# Editing a minibinder against a glutaredoxin domain

The target is a glutaredoxin domain-containing protein from Bacillota.

Target sequence: MKLIMYGTEICPDCVKAKEALMNSKDIELDYRNITDNTATLKEFLSYRDHDELFTQVKEDGRIGIPFFILEDGTKTLEISDFILLDTIEDDNTKNSCSIDGKGHC

Starting binder: GDDDDDDDDDEFARELLRAVIRLAQQIKDDDKDDFEIVMRFLRLMFKEFNIEEILAQDDELMKMFIEAIRRYIKILG

Backbone model:
């Protein structure tokens, strides 16, 4: 399954998500670092501008990363929406960026 | 210490700000669209974080930020 992820290595949640996805056997990760080049940043901001997924993010003043696009076009901010971990969910991922207690960067 | 452990968010914001300013430094002078994108992201960061306080505490980052703003004004002016 191909999966697009927008993030940055500065965000601890993004690092944890990237590691989990790279360890997943059936995922072909297309990781896009929004701080690496302006083309990637532009792509991310275009989604942030137009997708209702980011309505709450904008109200909260958050950036909205990590951001995931599934092969079928489903968009989500939560790795647990599409990765079923048989053993343990990584609940600590949300606490790595505790700016206002929401756990997102 | 009273001072620094209260603001773990400041370390994330400072590193992100540094990364975004470095991105601006890599943009060619004729790439106005790219500068607009970076400056818009900086505006997002000003809404989310206390960027003024971060810059006041980090002289090197302040110099990098001022240089980026001066280039932005020159390119769009």
């Amino acid at each position: 399954m191909k999966l697009i992820m927008y993030g940055t290595e500065i965000c601890p949640d993004c690092v944890k998500a990237k590691e989990a996805l790279m360890n997943s056997k059936d995922i072909e990760l297309d990781y896009r670092n929004i701080t690496d080049n302006t083309a990637t940043l532009k792509e991310f901001l275009s989604y942030r501008d137009h997708d209702e997924l980011f309505t709450q993010v904008k109200e909260d003043g958050r950036i909205g990363i990590p951001f995931f696009i599934l092969e079928d076009g489903t968009k989500t901010l939560e790795i647990s929406d599409f990765i079923l971990l048989d053993t343990i969910e990584d609940d600590n991922t949300k606490n790595s960026c505790s700016i206002d207690g929401k756990g997102h960067c | 210490g009273d001072d620094d452990d209260d603001d773990d968010d400041d370390e994330f914001a400072r590193e992100l700000l540094r990364a975004v300013i470095r991105l601006a430094q890599q943009i060619k002078d004729d790439d106005k669209d790219d500068f607009e994108i970076v400056m818009r992201f900086l505006r997002l960061m000003f809404k989310e974080f206390n960027i003024e306080e971060i810059l006041a505490q980090d002289d090197e980052l302040m110099k990098m930020f001022i240089e980026a703003i001066r280039r932005y004004i020159k390119i769009l002016g």

All structures and binding effects described here are computed predictions, not measurements.

## Along the two binding helices

What follows from editing the binder from L to M at position 16 and K to R at 47? The pair is predicted to be tolerated, and the starting design stays as the reference, the best so far. M16 keeps the contact with target I10 and adds target T35, without evident benefit. Neither residue at 47 touches the target steadily.

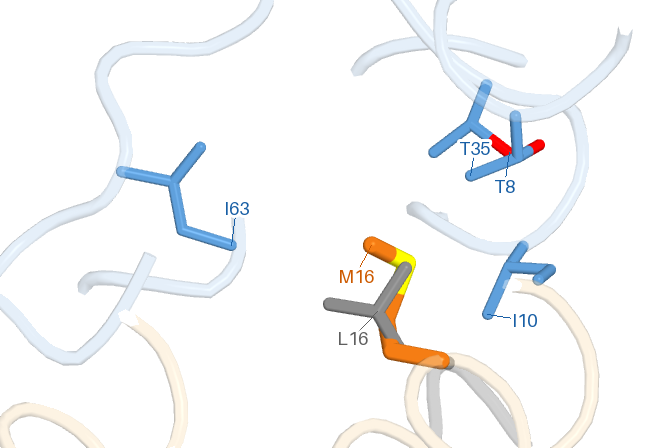
L to M at position 16 near target T8, I10, T35 and I63, with the old side chain gray, the new one orange and the target blue. Each close-up shows one of several predicted models, with close polar atoms joined by dashes; only those that persist from model to model count as bonds in the text.

How about D to E at position 33 with I to T at 37? Little change is expected, so the reference stands. Binder E33 and D34 gain salt bridges to target K42, while T37 still meets target L41 and K42. Water may weaken the new charge pairs, or the edits may offset each other.

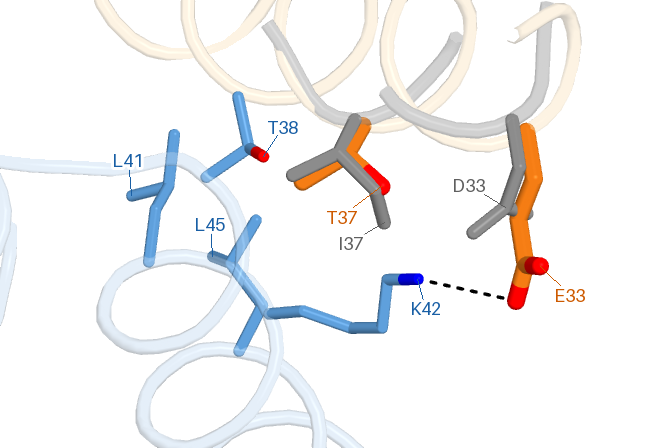
I to T at position 37 and D to E at 33, near target L41 and K42.

What happens with D to Y at position 9, D to S at 33, K to R at 47 and E to R at 48? This step is expected to help, and all four edits enter the reference. R48 stays against target G61 but loses glutamate's hydrogen bond to the backbone of target R62. The other three make no steady contact, so the contacts leave the gain unexplained.

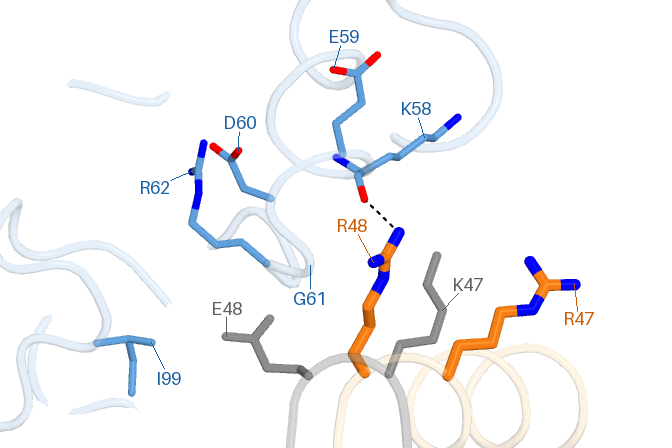
E to R at position 48 and K to R at 47, beside target K58 through R62.

Do D to T at position 7 and L to I at 44 matter? They are predicted to be advantageous, and both carry forward. Position 7 has no lasting contact, whereas I44 keeps target R48 and adds target I63. Isoleucine's branching may fit this nonpolar neighbor better, though the edit is not tested alone.

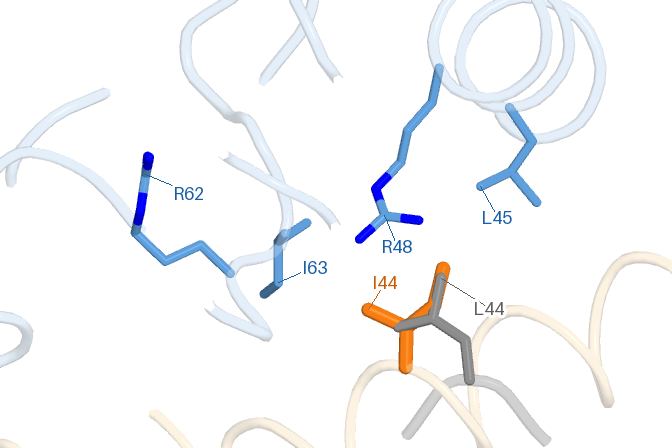
L to I at position 44, with target L45, R48, R62 and I63.

## Around target I10, T38 and I63

What comes of D to A at position 4, D to P at 8 and F to Y at 12? Together they are expected to help, giving a new reference. Y12 retains the ring's packing against target I10, C11 and P12 but loses target C105. Positions 4 and 8 make no steady contact. Proline may suit the start of the first helix, but no single edit can take the credit.

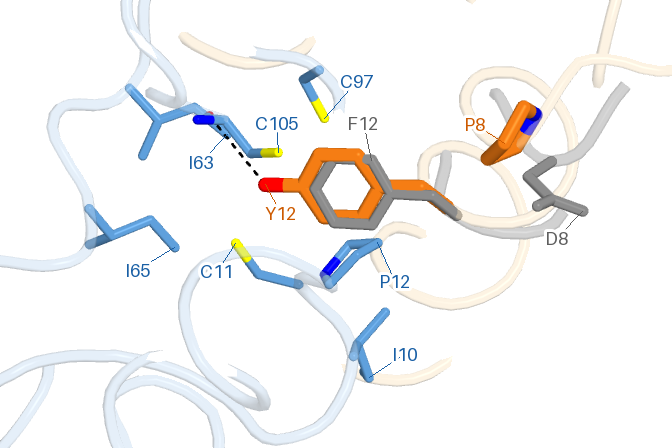
F to Y at position 12 and D to P at 8, with target I10, C11, P12 and C105.

How does the binder fare with Y to L at position 12 and F to Y at 49? The pair is predicted to be damaging and is dropped. L12 loses target C11, and Y49 only grazes target I63, where phenylalanine packed. Either the missing ring or the added hydroxyl could be responsible.

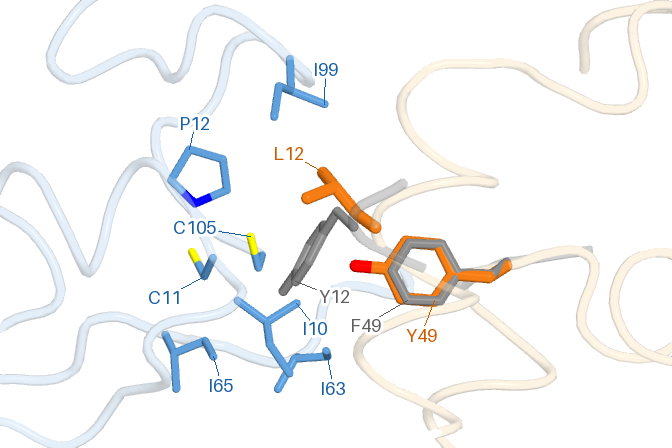
Y to L at position 12 and F to Y at 49, near target I10, C11, P12 and I63.

What of E to D at position 15 and D to S at 34? Predicted binding is about the same, and the reference holds. Position 15 still just brushes target I10. S34 preserves both packing and a hydrogen bond with target T38, suggesting that this contact needs no charge.

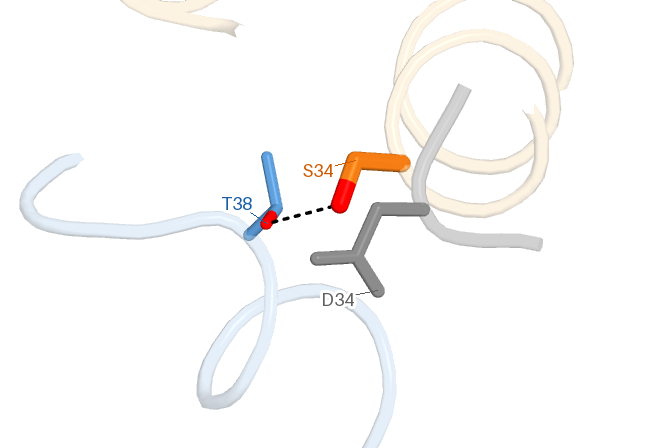
D to S at position 34, beside target T38.

What is the effect of E to L at position 15, M to L at 45 and L to A at 61? They are expected to hurt badly and are discarded. L15 scarcely reaches target I10, L45 gains target I63, and position 61 has no steady contact either way. The interface does not explain the loss; shrinking L61 might weaken the binder's own fold.

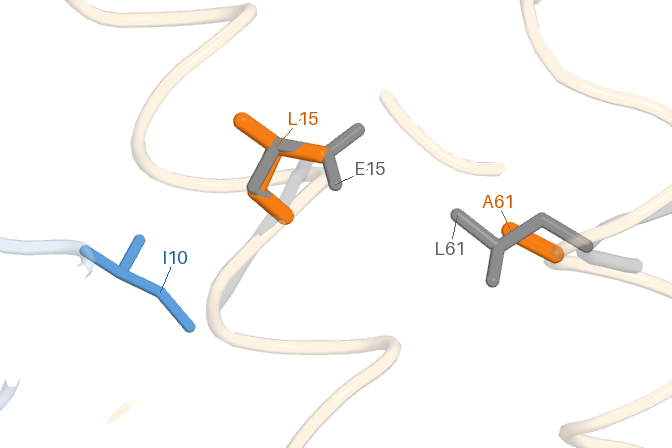
E to L at position 15 and L to A at 61, with target I10.

Where do Y to F at position 12, A to H at 19, I to L at 27 and F to W at 49 lead? The set is predicted to be damaging, leaving the reference in place. Positions 12, 27 and 49 keep their partners and H19 adds target I10, but binder F41 loses target L45. The larger residues may disturb how the helices sit.

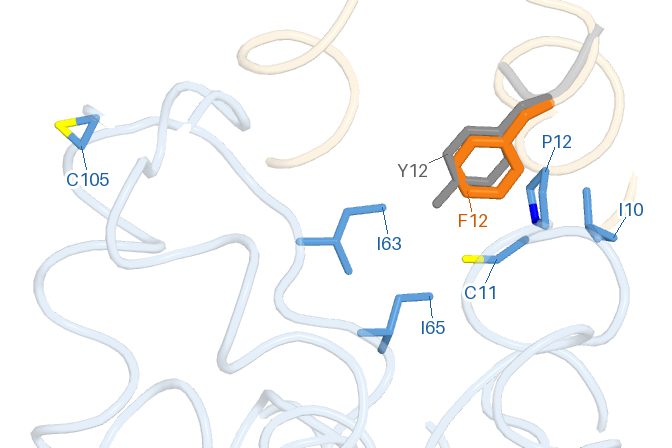
Y to F at position 12, near target I10, C11 and P12.

How do L to F at position 16 and F to H at 49 perform? Severe damage is predicted, and neither is kept. F16 extends beyond target I10 to target T8, T35, I63 and I65, while the more polar H49 loses its hold on target I63. That loss or crowding at 16 may outweigh the added contacts.

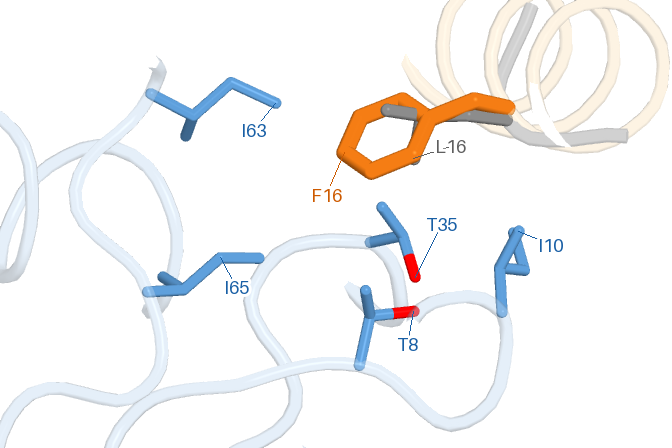
L to F at position 16, among target T8, I10, T35, I63 and I65.

What about E to F at position 15, L to Y at 16, I to D at 37 and R to V at 40? This step is expected to hurt and is set aside. Both new rings meet target I10, but binder Y12 loses target I10 and C11. D37 gives up target L41 and pairs with target K42, while V40 forfeits the salt bridge to target D49. Any of these losses could contribute.

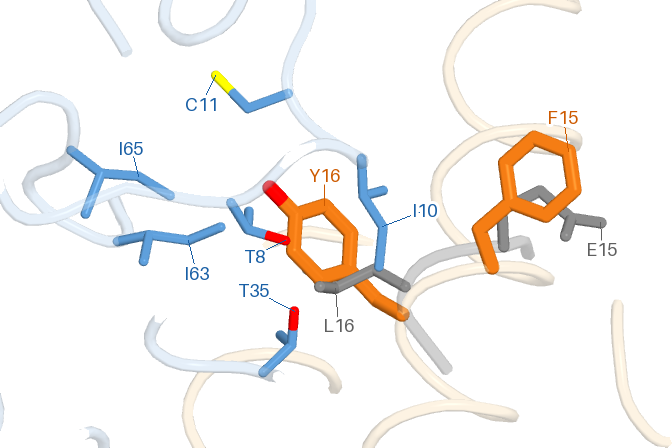
L to Y at position 16 and E to F at 15, near target T8, I10 and I63.

## The target surface from T35 to R48 and its neighboring loops

What results from E to P at position 15, L to V at 16 and L to M at 23? They are predicted to be very damaging, so the reference remains. P15 and V16 both touch target I10 and M23 adds target L41, but binder A19 loses target T35. Proline lacks a backbone hydrogen-bond donor and may distort the first helix.

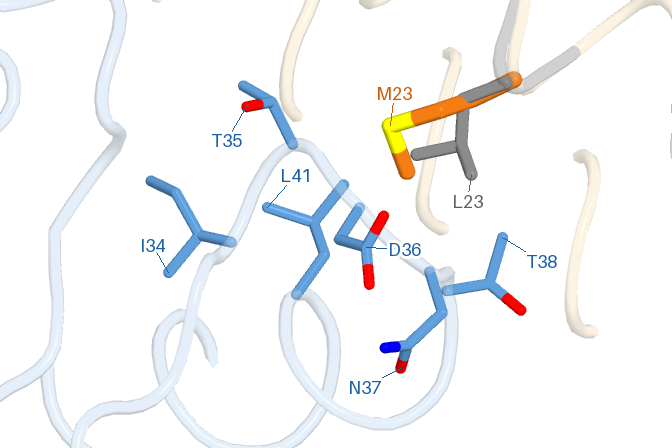
L to M at position 23, near target T35, N37, T38 and L41.

How much do I to L at position 37, I to V at 44 and F to Y at 49 change? They are expected to hurt greatly and are rejected. All three keep their partners and L37 adds target L45, so the contacts offer no explanation. Even chemically similar replacements may alter a close fit.

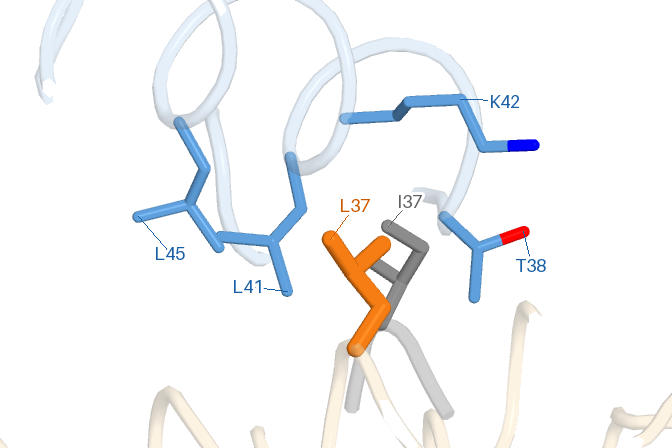
I to L at position 37, with target L41, K42 and L45.

What do Y to W at position 12 and L to D at 16 bring? The pair is predicted to be highly damaging and is not adopted. W12 keeps its partners and adds target C105. D16 hydrogen-bonds to target T8 but abandons target I10. Placing a charge beside a nonpolar patch is plausibly costly, though the larger ring may also contribute.

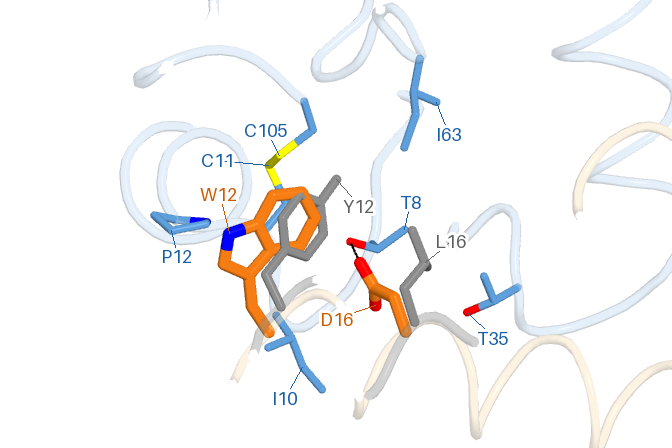
Y to W at position 12 and L to D at 16, near target T8, I10 and C105.

And K to P at position 28 with I to A at 37? These are predicted to be tolerated, without displacing the reference. Position 28 lies in a loop with no steady contact. A37 loses target L41 and binder F41 loses target L45, while binder S33 and D34 gain polar contacts with target K42, perhaps compensating.

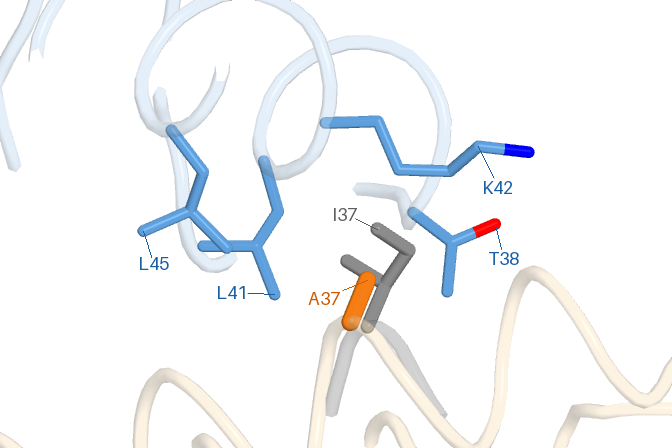
I to A at position 37, near target T38, L41, K42 and L45.

How does the design respond to L to I at position 16, A to R at 19 and F to Y at 49? The step is expected to hurt substantially and is dropped. I16 adds target T8, R19 adds target I10 and a salt bridge to target E9, and Y49 keeps target I63. These contacts do not account for the decline, although every step containing Y49 has fared poorly.

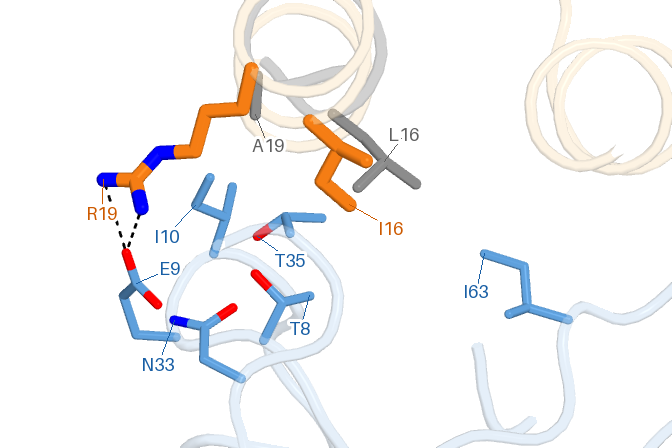
A to R at position 19 and L to I at 16, with target T8, E9, I10 and T35.

What follows L to I at position 16, I to W at 37, F to W at 41 and R to N at 47? Heavy damage is predicted, and the reference stays. I16 and W41 keep their partners, while W37 trades target L41 for L45. N47 loses the hydrogen bond that the reference's R47 makes to the backbone of target K58. Binder F49 also loses target I63, possibly because the tryptophans crowd the interface.

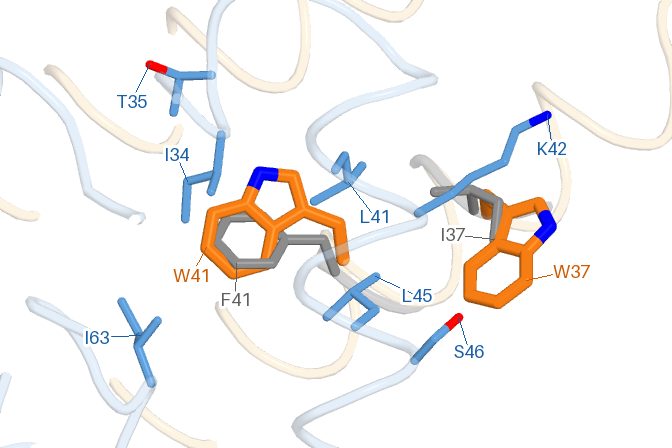
F to W at position 41 and I to W at 37, near target I34, L41, K42, L45 and I63.

What happens with L to Q at position 23 and I to W at 44? They are expected to hurt severely, and neither carries forward. Q23 forms hydrogen bonds to target T35 and T38, and W44 spreads onto target K58, G61 and R62. The binder shifts, perhaps pushed by tryptophan's bulk: its Y12 leaves target P12, its L16 leaves target I10, and its D34 loses the hydrogen bond to target T38.

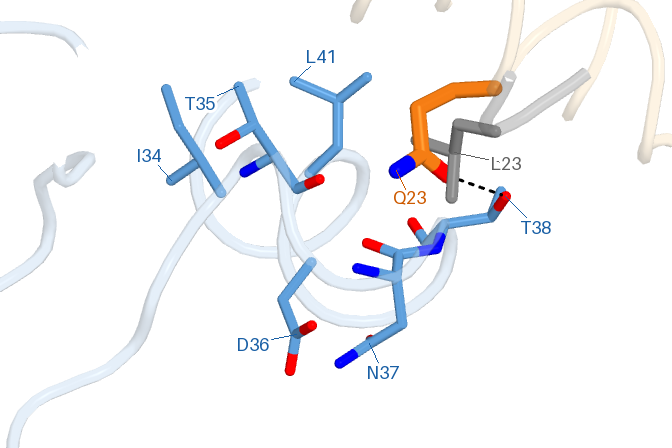
L to Q at position 23, near target T35, N37, T38 and L41.

## The whole interface

The best design comes from the fifth step and is predicted to bind far better than the start. It carries A4, T7, P8, Y9, Y12, S33, I44, R47 and R48.

Final binder: GDDADDTPYDEYARELLRAVIRLAQQIKDDDKSDFEIVMRFLRIMFRRFNIEEILAQDDELMKMFIEAIRRYIKILG

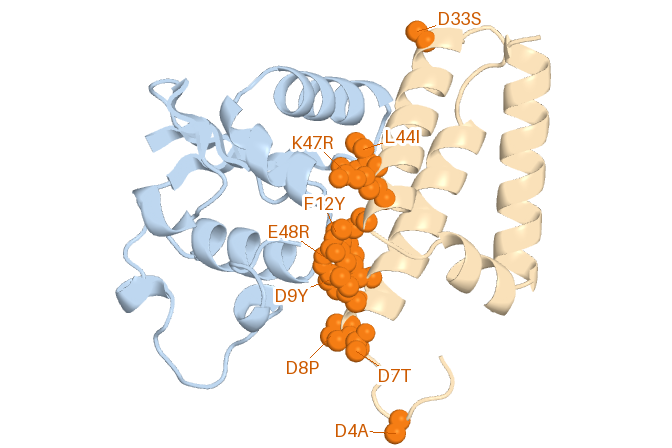
The final complex, with the target pale blue, the binder pale orange and side chains that differ from the start as orange spheres.

Because edits come in groups, individual preferences are inferred. On the binder's first helix, the predictions favor an aromatic Y12 against target I10, C11 and P12, a medium nonpolar residue at 16 against target I10, a small A19 against target T35, and L23 across target T35, N37 and T38.

On the second helix and following loop, they favor nonpolar F41, I44 and F49 around target I63, with R40 pairing with target D49 and R47 reaching the backbone of target K58. Binder position 34 accepts D or S for its hydrogen bond to target T38, and position 37 tolerates the smaller T or A.

The predictions argue against proline within the first helix, charge or rings at 16, extra bulk at 19, 41 or 44, and replacing F49. Added contacts, including salt bridges to target K42, do not reliably improve predicted binding.